User: Which surface of this DinB-like domain-containing protein from Chloroflexota does the nanobody cover?

Target: MGVGTISNAVYDRIGGVLERALTGLTLEQLTTQPAGPESNPIGWVAWHLARTQDHNYSILLNKPSLWVEKKWHEQFNLPENTGTGNGDSLEIVRAFDPINSDMLLSYFKAARERSREFLDNLTEEDLDSPSPESMRERDQILKVTIARVTGDLMQHIGQIAYIRGLVDEHGWYGA

Starting nanobody: DVQLQASGGGSVQAGGSLRLSCVASQNDTSGYVMGWYRQVPGSQRERVALIGPHIIRYAGSVEGRFTISRDNAKNSIYLQMNNLKPEDSAVYYCRAVYGFSYWGQGTQVTVSS

Predicted complex (target, then binder):
């Protein structure tokens, strides 16, 4: 049993919830701010979730992000140098075009391949090794970096699940 | 509710120009993100241009040819479409976002070769 087994199970659950939450949503439902004009729409949070997974696990693998390398920025009609969404103003959030649910899910699946690659090859010796230099301001030790990234993604899927209930109030989780 | 009324569509030969207008019923739309989408029958709506208080975004296929602008005093946005191509033919929809999102009725743009 590899040391990444529990983390992989968490990411698989995130994927299952994301698929159930987004499948069948219209562009209107993906872009509305149902909790009020200062809240995030579900489409932006889903993009942010996928973009953040891509970003962090690409750094951990010492690879260019999929955003750049596989030109996901072109699929979303955004610049190559687009950030992860952290600190985005409300007008940027309101302007975000998720394209459709299938695009968001496809980007998550690509990013999930990055996290799976990293976690499948994670060893016990790796856990106490230093984090990548670019991440050390936040976390010095790799296992703490992995825990922070995983926890951050869990927070976002929780936000998505909550917003989904506001968009369509019944049955989405298990019909 | 915000009502959006789009106008200015029509028929034009390739290389020509059209200017679309969209007026909102709301007295103050300055905080809204507004923009234009287009749709060809059988396809999904695609973003053409957006304008917010501090940002402007264009689809790559129209950049350099189309210009979006905003007149807050008239609660209106405009799309100046220059050097039109047959592939620009579509129904164009105005959209506004602030909390909910609102769509205008479409205006047809037809570009003949």
């Amino acid at each position: 049993m590899g040391v990444g087994t529990i983390s992989n199970a968490v990411y698989d659950r995130i994927g299952g919830v994301l698929e159930r939450a987004l499948t069948g949503l219209t562009l209107e439902q993906l872009t509305t701010q149902p909790a009020g004009p200062e809240s995030n729409p579900i489409g932006w949070v889903a993009w942010h979730l996928a973009r953040t997974q891509d970003h962090n696990y690409s750094i951990l693998l010492n690879k260019p992000s999929l955003w750049v390398e596989k030109k996901w920025h072109e699929q979303f009609n955004l610049p190559e140098n687009t950030g992860t969404g952290n600190g985005d103003s409300l007008e940027i959030v309101r302007a975000f075009d998720p394209i459709n649910s299938d695009m968001l899910l496809s980007y998550f699946k690509a990013a999930r391949e990055r996290s799976r690659e990293f976690l499948d090859n994670l060893t016990e010796e790796d856990l106490d090794s230093p984090s990548p230099e670019s991440m050390r301001e936040r976390d010095q030790i790799l296992k703490v970096t992995i825990a922070r990234v995983t926890g951050d993604l869990m927070q976002h899927i929780g936000q998505i699940a909550y917003i989904r209930g506001l968009v369509d109030e019944h049955g989405w989780y298990g019909a | 509710d915000v009502q959006l009324q789009a106008s200015g569509g029509g028929s034009v030969q390739a290389g020509g120009s059209l200017r679309l207008s969209c007026v909102a019923s709301q007295n103050d739309t300055s905080g809204y993100v507004m923009g234009w989408y287009r749709q060809v029958p059988g396809s999904q709506r695609e973003r053409v241009a957006l304008i917010g208080p501090h940002i402007i975004r264009y689809a790559g296929s129209v950049e350099g040819r189309f210009t979006i602008s905003r007149d807050n005093a008239k609660n209106s946005i405009y799309l100046q479409m220059n050097n039109l191509k047959p592939e620009d033919s579509a129904v164009y929809y105005c959209r506004a976002v602030y909390g909910f999102s609102y769509w205008g009725q479409g205006t047809q743009v037809t570009v003949s070769s």

Expert: It covers two stretches of helix and loop, target Leu27 to Pro37 and Glu91 to Asn100. CDR3 lies along the first and reaches Arg94 in the second, where CDR1 and CDR2 gather around Glu91, Arg94 and Ala95. Framework residues touch both. Numbering is sequential along each chain, without an antibody scheme. Every structure and outcome here is a computational prediction rather than a measurement.

User: What comes of histidine 54 to threonine in CDR2, with glycine 99 to glutamine in CDR3?

Expert: The candidate comes out ahead in the prediction and becomes the running best. Thr54 keeps histidine's hydrogen bonds to target Glu91 but not its packing. Gln99 retains the backbone pairing with target Gln33, adds a bond to Thr32, and rests against Gln33, Gly36 and Pro37. Binder Gly31 and Ser101 lose hydrogen bonds. Filling out this loop contact may explain the gain, though neither edit is tested alone.

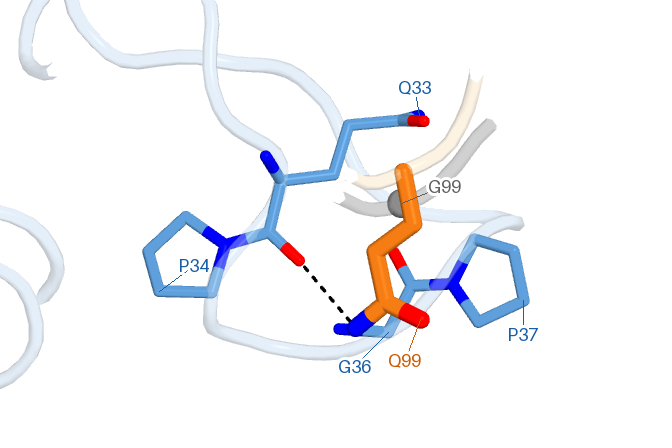
Glycine 99 to glutamine, old in gray and new in orange, with target Gln33, Pro34, Gly36 and Pro37 in blue. Only one of the repeated predictions is pictured each time, with dashes for its possible hydrogen bonds; the text goes by what most predictions agree on, which may be fewer bonds.

User: And isoleucine 55 to valine in CDR2, with arginine 95 to lysine in CDR3?

Expert: Binding is far less likely, by the model. Ile55 sits against target Glu91 and Ile92, while Arg95 touches target Leu27 and hydrogen-bonds to Thr31. The shorter replacements might fall short of these partners, but the candidate has no reliable placement to inspect.

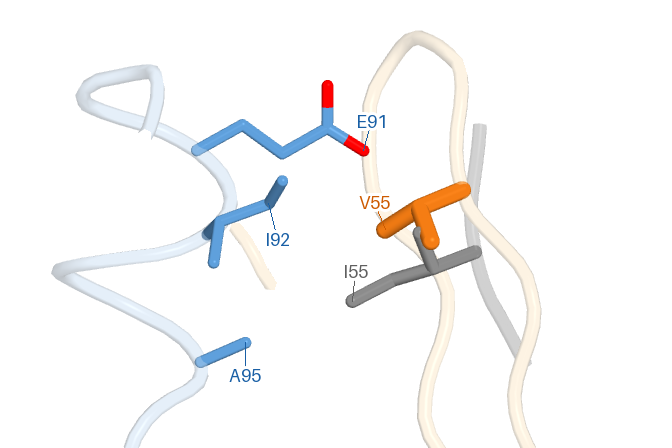
Isoleucine 55 to valine, with target Glu91, Ile92 and Ala95.

User: How about tyrosine 98 to aspartate and phenylalanine 100 to leucine, both in CDR3?

Expert: This pair is far inferior by the score. Tyr98 lies against target Arg94, and Phe100 grazes target Thr32. Without both rings, no convincing complex emerges, so aspartate's charge may be a poor substitute for aromatic packing, even near an arginine.

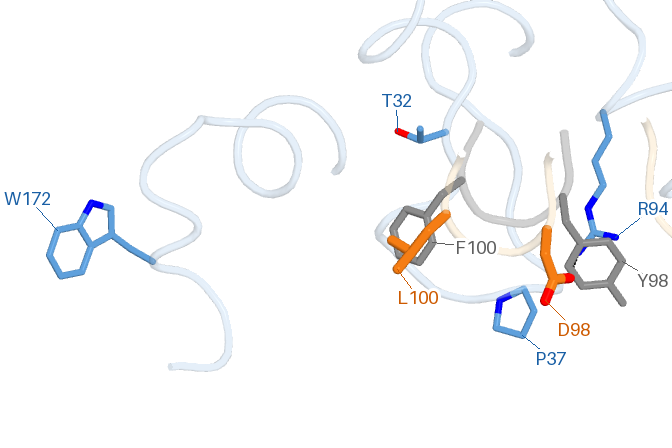
Tyrosine 98 to aspartate and phenylalanine 100 to leucine, with target Thr32, Pro37 and Arg94.

User: What about valine 33 to lysine in CDR1 and proline 53 to asparagine in CDR2?

Expert: It is expected to be a much weaker binder. Val33 covers target Arg94 and Ala95, and Pro53 meets target Glu91. The new contacts are uncertain, but a lysine beside that arginine could bring charge repulsion.

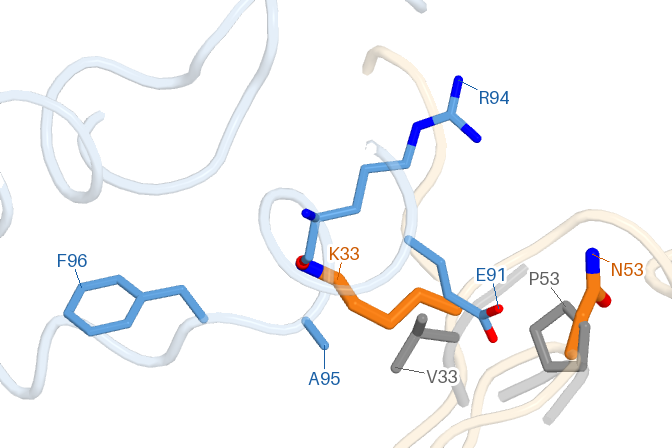
Valine 33 to lysine and proline 53 to asparagine, with target Glu91, Arg94 and Ala95.

User: And glutamine 99 to glutamate with phenylalanine 100 to arginine?

Expert: The candidate comes out behind in the prediction. Glu99 keeps the main-chain bonds but loses contact with target Gly36 and the side-chain bond to the backbone of Gln33. This fits glutamate's lack of an amide hydrogen to donate. Arg100, like phenylalanine, only brushes target Thr32, though it may share the blame.

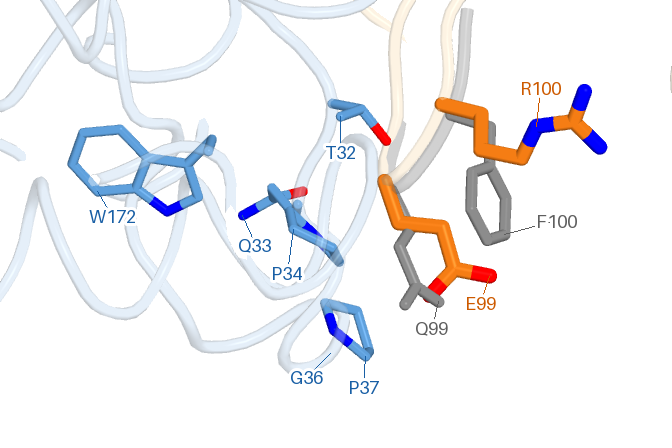
Glutamine 99 to glutamate and phenylalanine 100 to arginine, with target Thr32, Gln33, Gly36 and Pro37.

User: How do isoleucine 55 to tyrosine and arginine 57 to phenylalanine fare in CDR2?

Expert: Together they are expected to hurt greatly. Tyr55 keeps isoleucine's contacts and adds target Ala95. Position 57 trades faint contacts with target Leu78, Ile92 and Ala95 for one with Asn77, and binder Arg95 leaves target Leu27. These shifts hardly explain so large a drop.

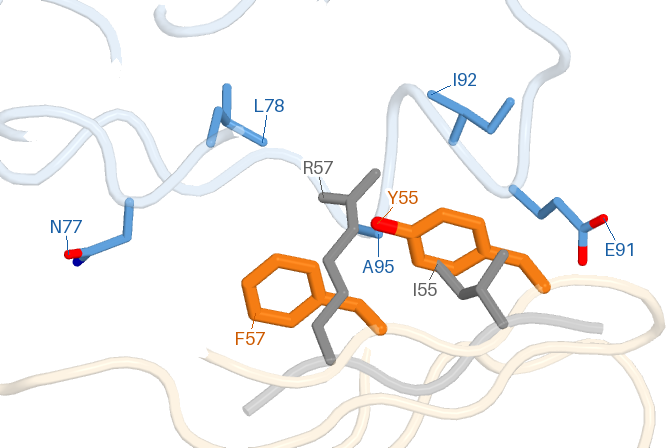
Isoleucine 55 to tyrosine and arginine 57 to phenylalanine, with target Asn77, Glu91, Ile92 and Ala95.

User: What does glycine 52 to aspartate do in CDR2?

Expert: By the model, it makes binding far less likely. Gly52 just reaches target Glu91, and with aspartate the nanobody finds no dependable position. Crowding or repulsion between the acids could be responsible.

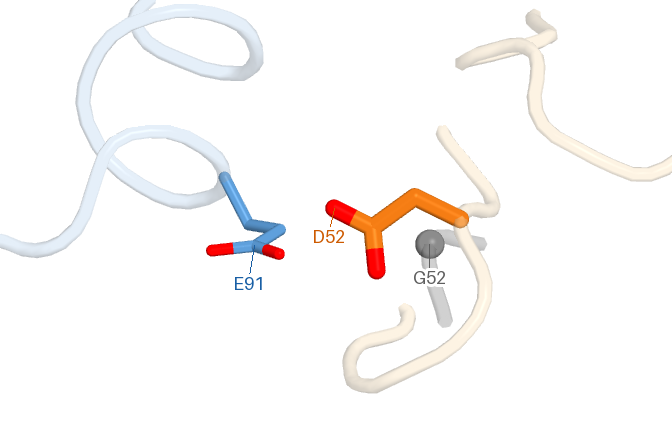
Glycine 52 to aspartate, with target Glu91.

User: And glycine 52 to arginine, with glycine 31 to tyrosine in CDR1?

Expert: This falls far behind in the prediction. Gly52 and Gly31 skim target Glu91 and Arg94 respectively, and their replacements cannot be placed with confidence. Both charges now fare badly at 52, suggesting limited room or a need for glycine's flexibility, although Tyr31 may contribute.

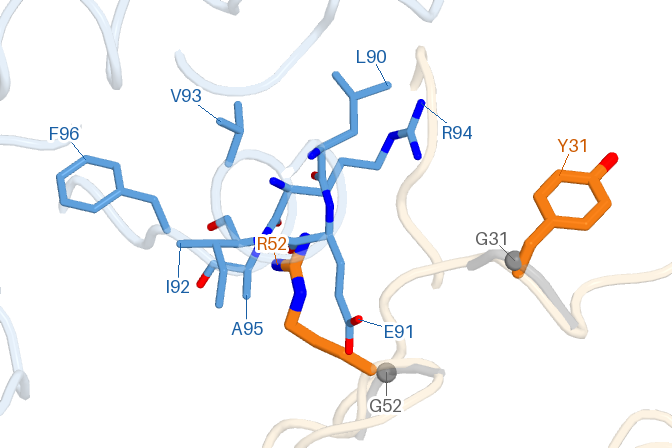
Glycine 52 to arginine and glycine 31 to tyrosine, laid onto the earlier design's pose, with target Glu91 and Arg94.

User: What about threonine 29 to valine in CDR1, with phenylalanine 100 to tyrosine?

Expert: The candidate is superior by the score, so both edits join the running best. Neither residue at 29 steadily touches the target, and Tyr100 grazes target Thr32 as phenylalanine does. Binder Trp103 loses packing against target Glu28. The contacts leave the gain unexplained.

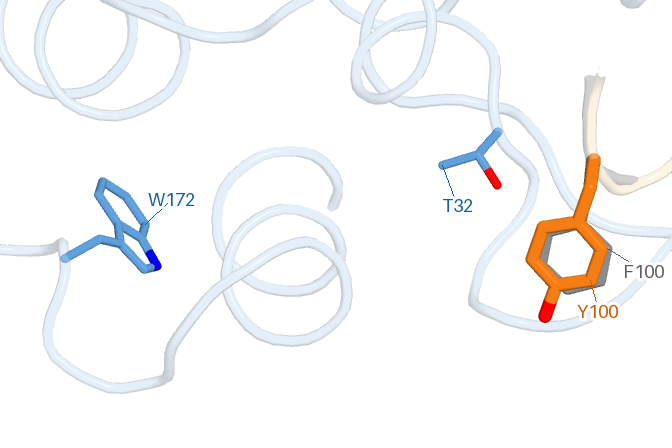
Phenylalanine 100 to tyrosine, with target Thr32 and Trp172.

User: And leucine 50 to methionine in CDR2, with tyrosine 98 to leucine?

Expert: A much weaker binder is expected. Met50 still meets target Ala95, and Leu98 target Arg94. Binder Arg47 gains a salt bridge with target Asp97, while Gln99 loses its bond to target Thr32. A flat ring may suit Arg94 better than leucine does, but methionine's effect cannot be separated.

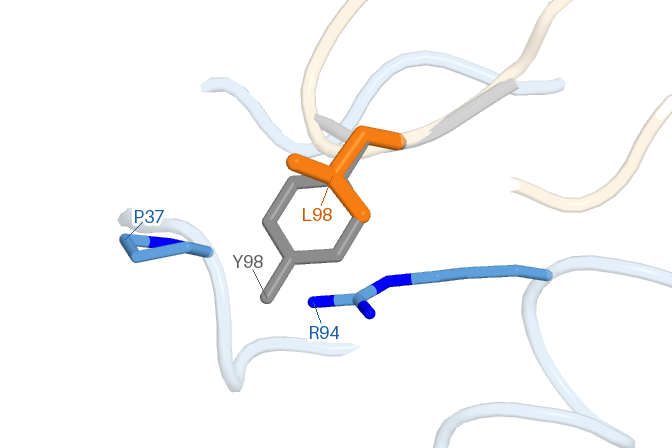
Tyrosine 98 to leucine, with target Pro37 and Arg94.

User: How does aspartate 28 to proline fare in CDR1?

Expert: It is expected to help, and it enters the running best. Neither residue makes lasting contact with the target. Proline restricts the backbone and might steady the loop, an inference the contacts cannot confirm.

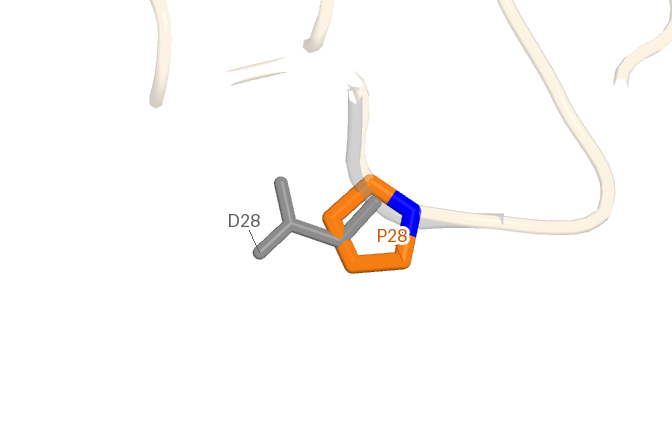
Aspartate 28 to proline, with no target residue close enough to draw.

User: What about valine 97 to aspartate and serine 101 to tyrosine in CDR3?

Expert: By the score, this is far inferior. Val97 rests on target Arg94, and Ser101 lightly touches target Glu28 and Thr31. No trustworthy arrangement follows the edits. Burying a charge at 97 or crowding position 101 are both possible causes.

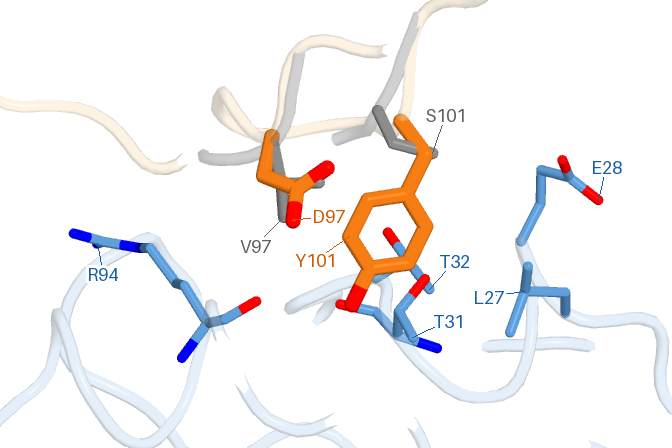
Valine 97 to aspartate and serine 101 to tyrosine, laid onto the earlier design's pose, with target Glu28, Thr31 and Arg94.

User: And proline 53 to tyrosine with valine 97 to glutamine?

Expert: This candidate is more likely to bind, by the model, and becomes the running best. Both positions exchange packing for hydrogen bonds. Tyr53 bonds through its backbone to target Glu91, plausibly using the amide hydrogen that proline lacks. Gln97 leaves target Arg94 for the backbone of Thr31.

Elsewhere, binder Gly60 bonds to target Asn77, and Tyr98 and Tyr100 settle against target Pro37 and Thr32 respectively. Binder Val33, Arg95 and Gln99 lose their respective contacts with target Ala95, Leu27 and Thr32. Neither edit can take sole credit.

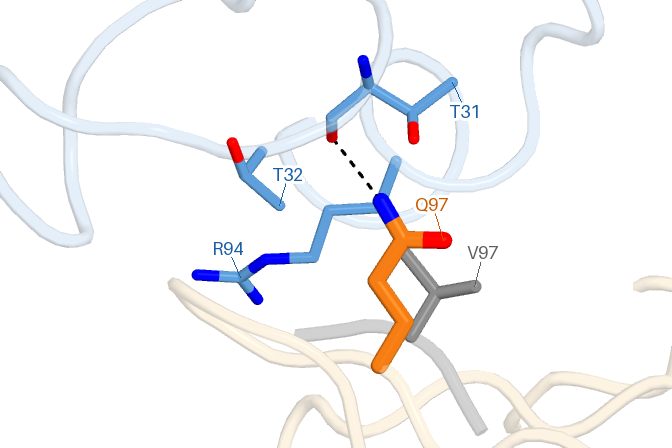
Valine 97 to glutamine, with target Thr31, Thr32 and Arg94.

User: What does tyrosine 100 to phenylalanine do now?

Expert: It comes out about level in the prediction, so Tyr100 stays. Either ring lies against target Thr32 and Pro34, suggesting the hydroxyl matters little here.

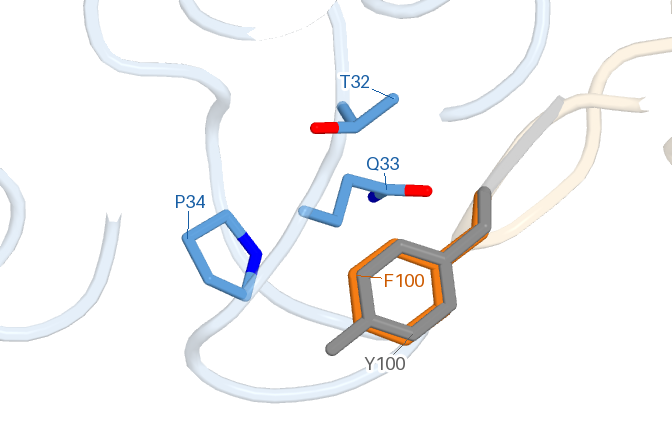
Tyrosine 100 to phenylalanine, with target Thr32, Gln33 and Pro34.

User: How about isoleucine 55 to leucine with glutamine 97 to arginine?

Expert: The pair is expected to hurt badly. Leu55 keeps target Glu91 but loses Ile92. Arg97 gives up the bond to target Thr31, yet packs against Thr31, Arg94 and Ala95, bonds to the backbones of Arg94 and Phe96, and forms a salt bridge with target Asp97. Binder Val33 regains target Ala95, while Gly60 loses target Asn77. The lost interactions may matter more than the added ones.

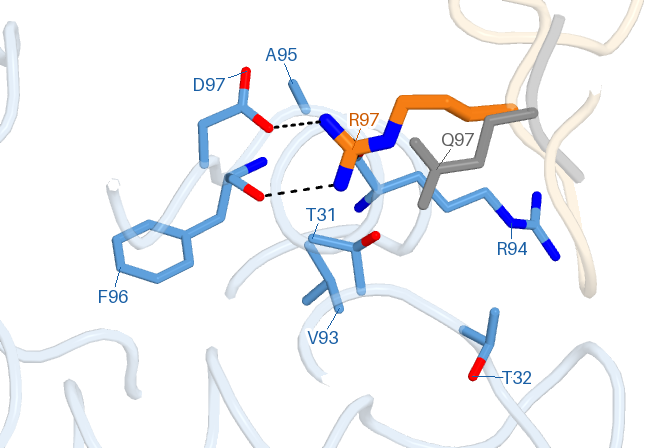
Glutamine 97 to arginine, with target Thr31, Arg94, Phe96 and Asp97.

User: Which design stands best overall?

Expert: The one carrying Pro28, Val29, Tyr53, Thr54, Gln97, Gln99 and Tyr100. It comes out far ahead of the start, with a confidently predicted interface.

Its sequence: DVQLQASGGGSVQAGGSLRLSCVASQNPVSGYVMGWYRQVPGSQRERVALIGYTIIRYAGSVEGRFTISRDNAKNSIYLQMNNLKPEDSAVYYCRAQYQYSYWGQGTQVTVSS

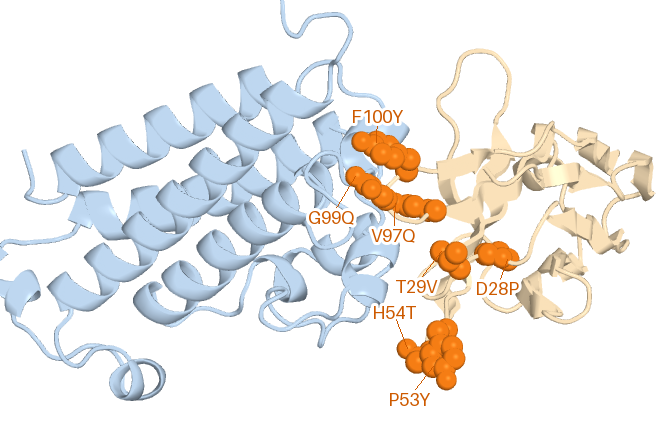
The whole final complex, target pale blue and binder pale orange, with side chains that differ from the start as orange spheres.

User: What does this target want from a binder?

Expert: Along target Thr31 to Pro37, the predictions favor neutral amides that bond to exposed backbone, as binder Gln97 and Gln99 do. They also favor rings: Tyr98 against target Pro37 and Arg94, and tyrosine or phenylalanine at 100. Binder Arg95, Ser101 and Trp103 supply polar partners for target Glu28.

On the other stretch, the favored design holds target Glu91 with backbone bonds from binder positions 53 to 55 and the Thr54 hydroxyl. Binder Ile55, Val33 and Leu50 provide nonpolar packing on target Ile92, Arg94 and Ala95 respectively, and binder Arg47 pairs with target Asp97. Away from the interface, proline is preferred at binder position 28.

The predictions argue against replacing binder Gly52. Less certainly, because those edits come in pairs, they disfavor replacing Ile55, Arg95 or Tyr98, putting charge at 33, 97 or 99, and adding bulk at 101.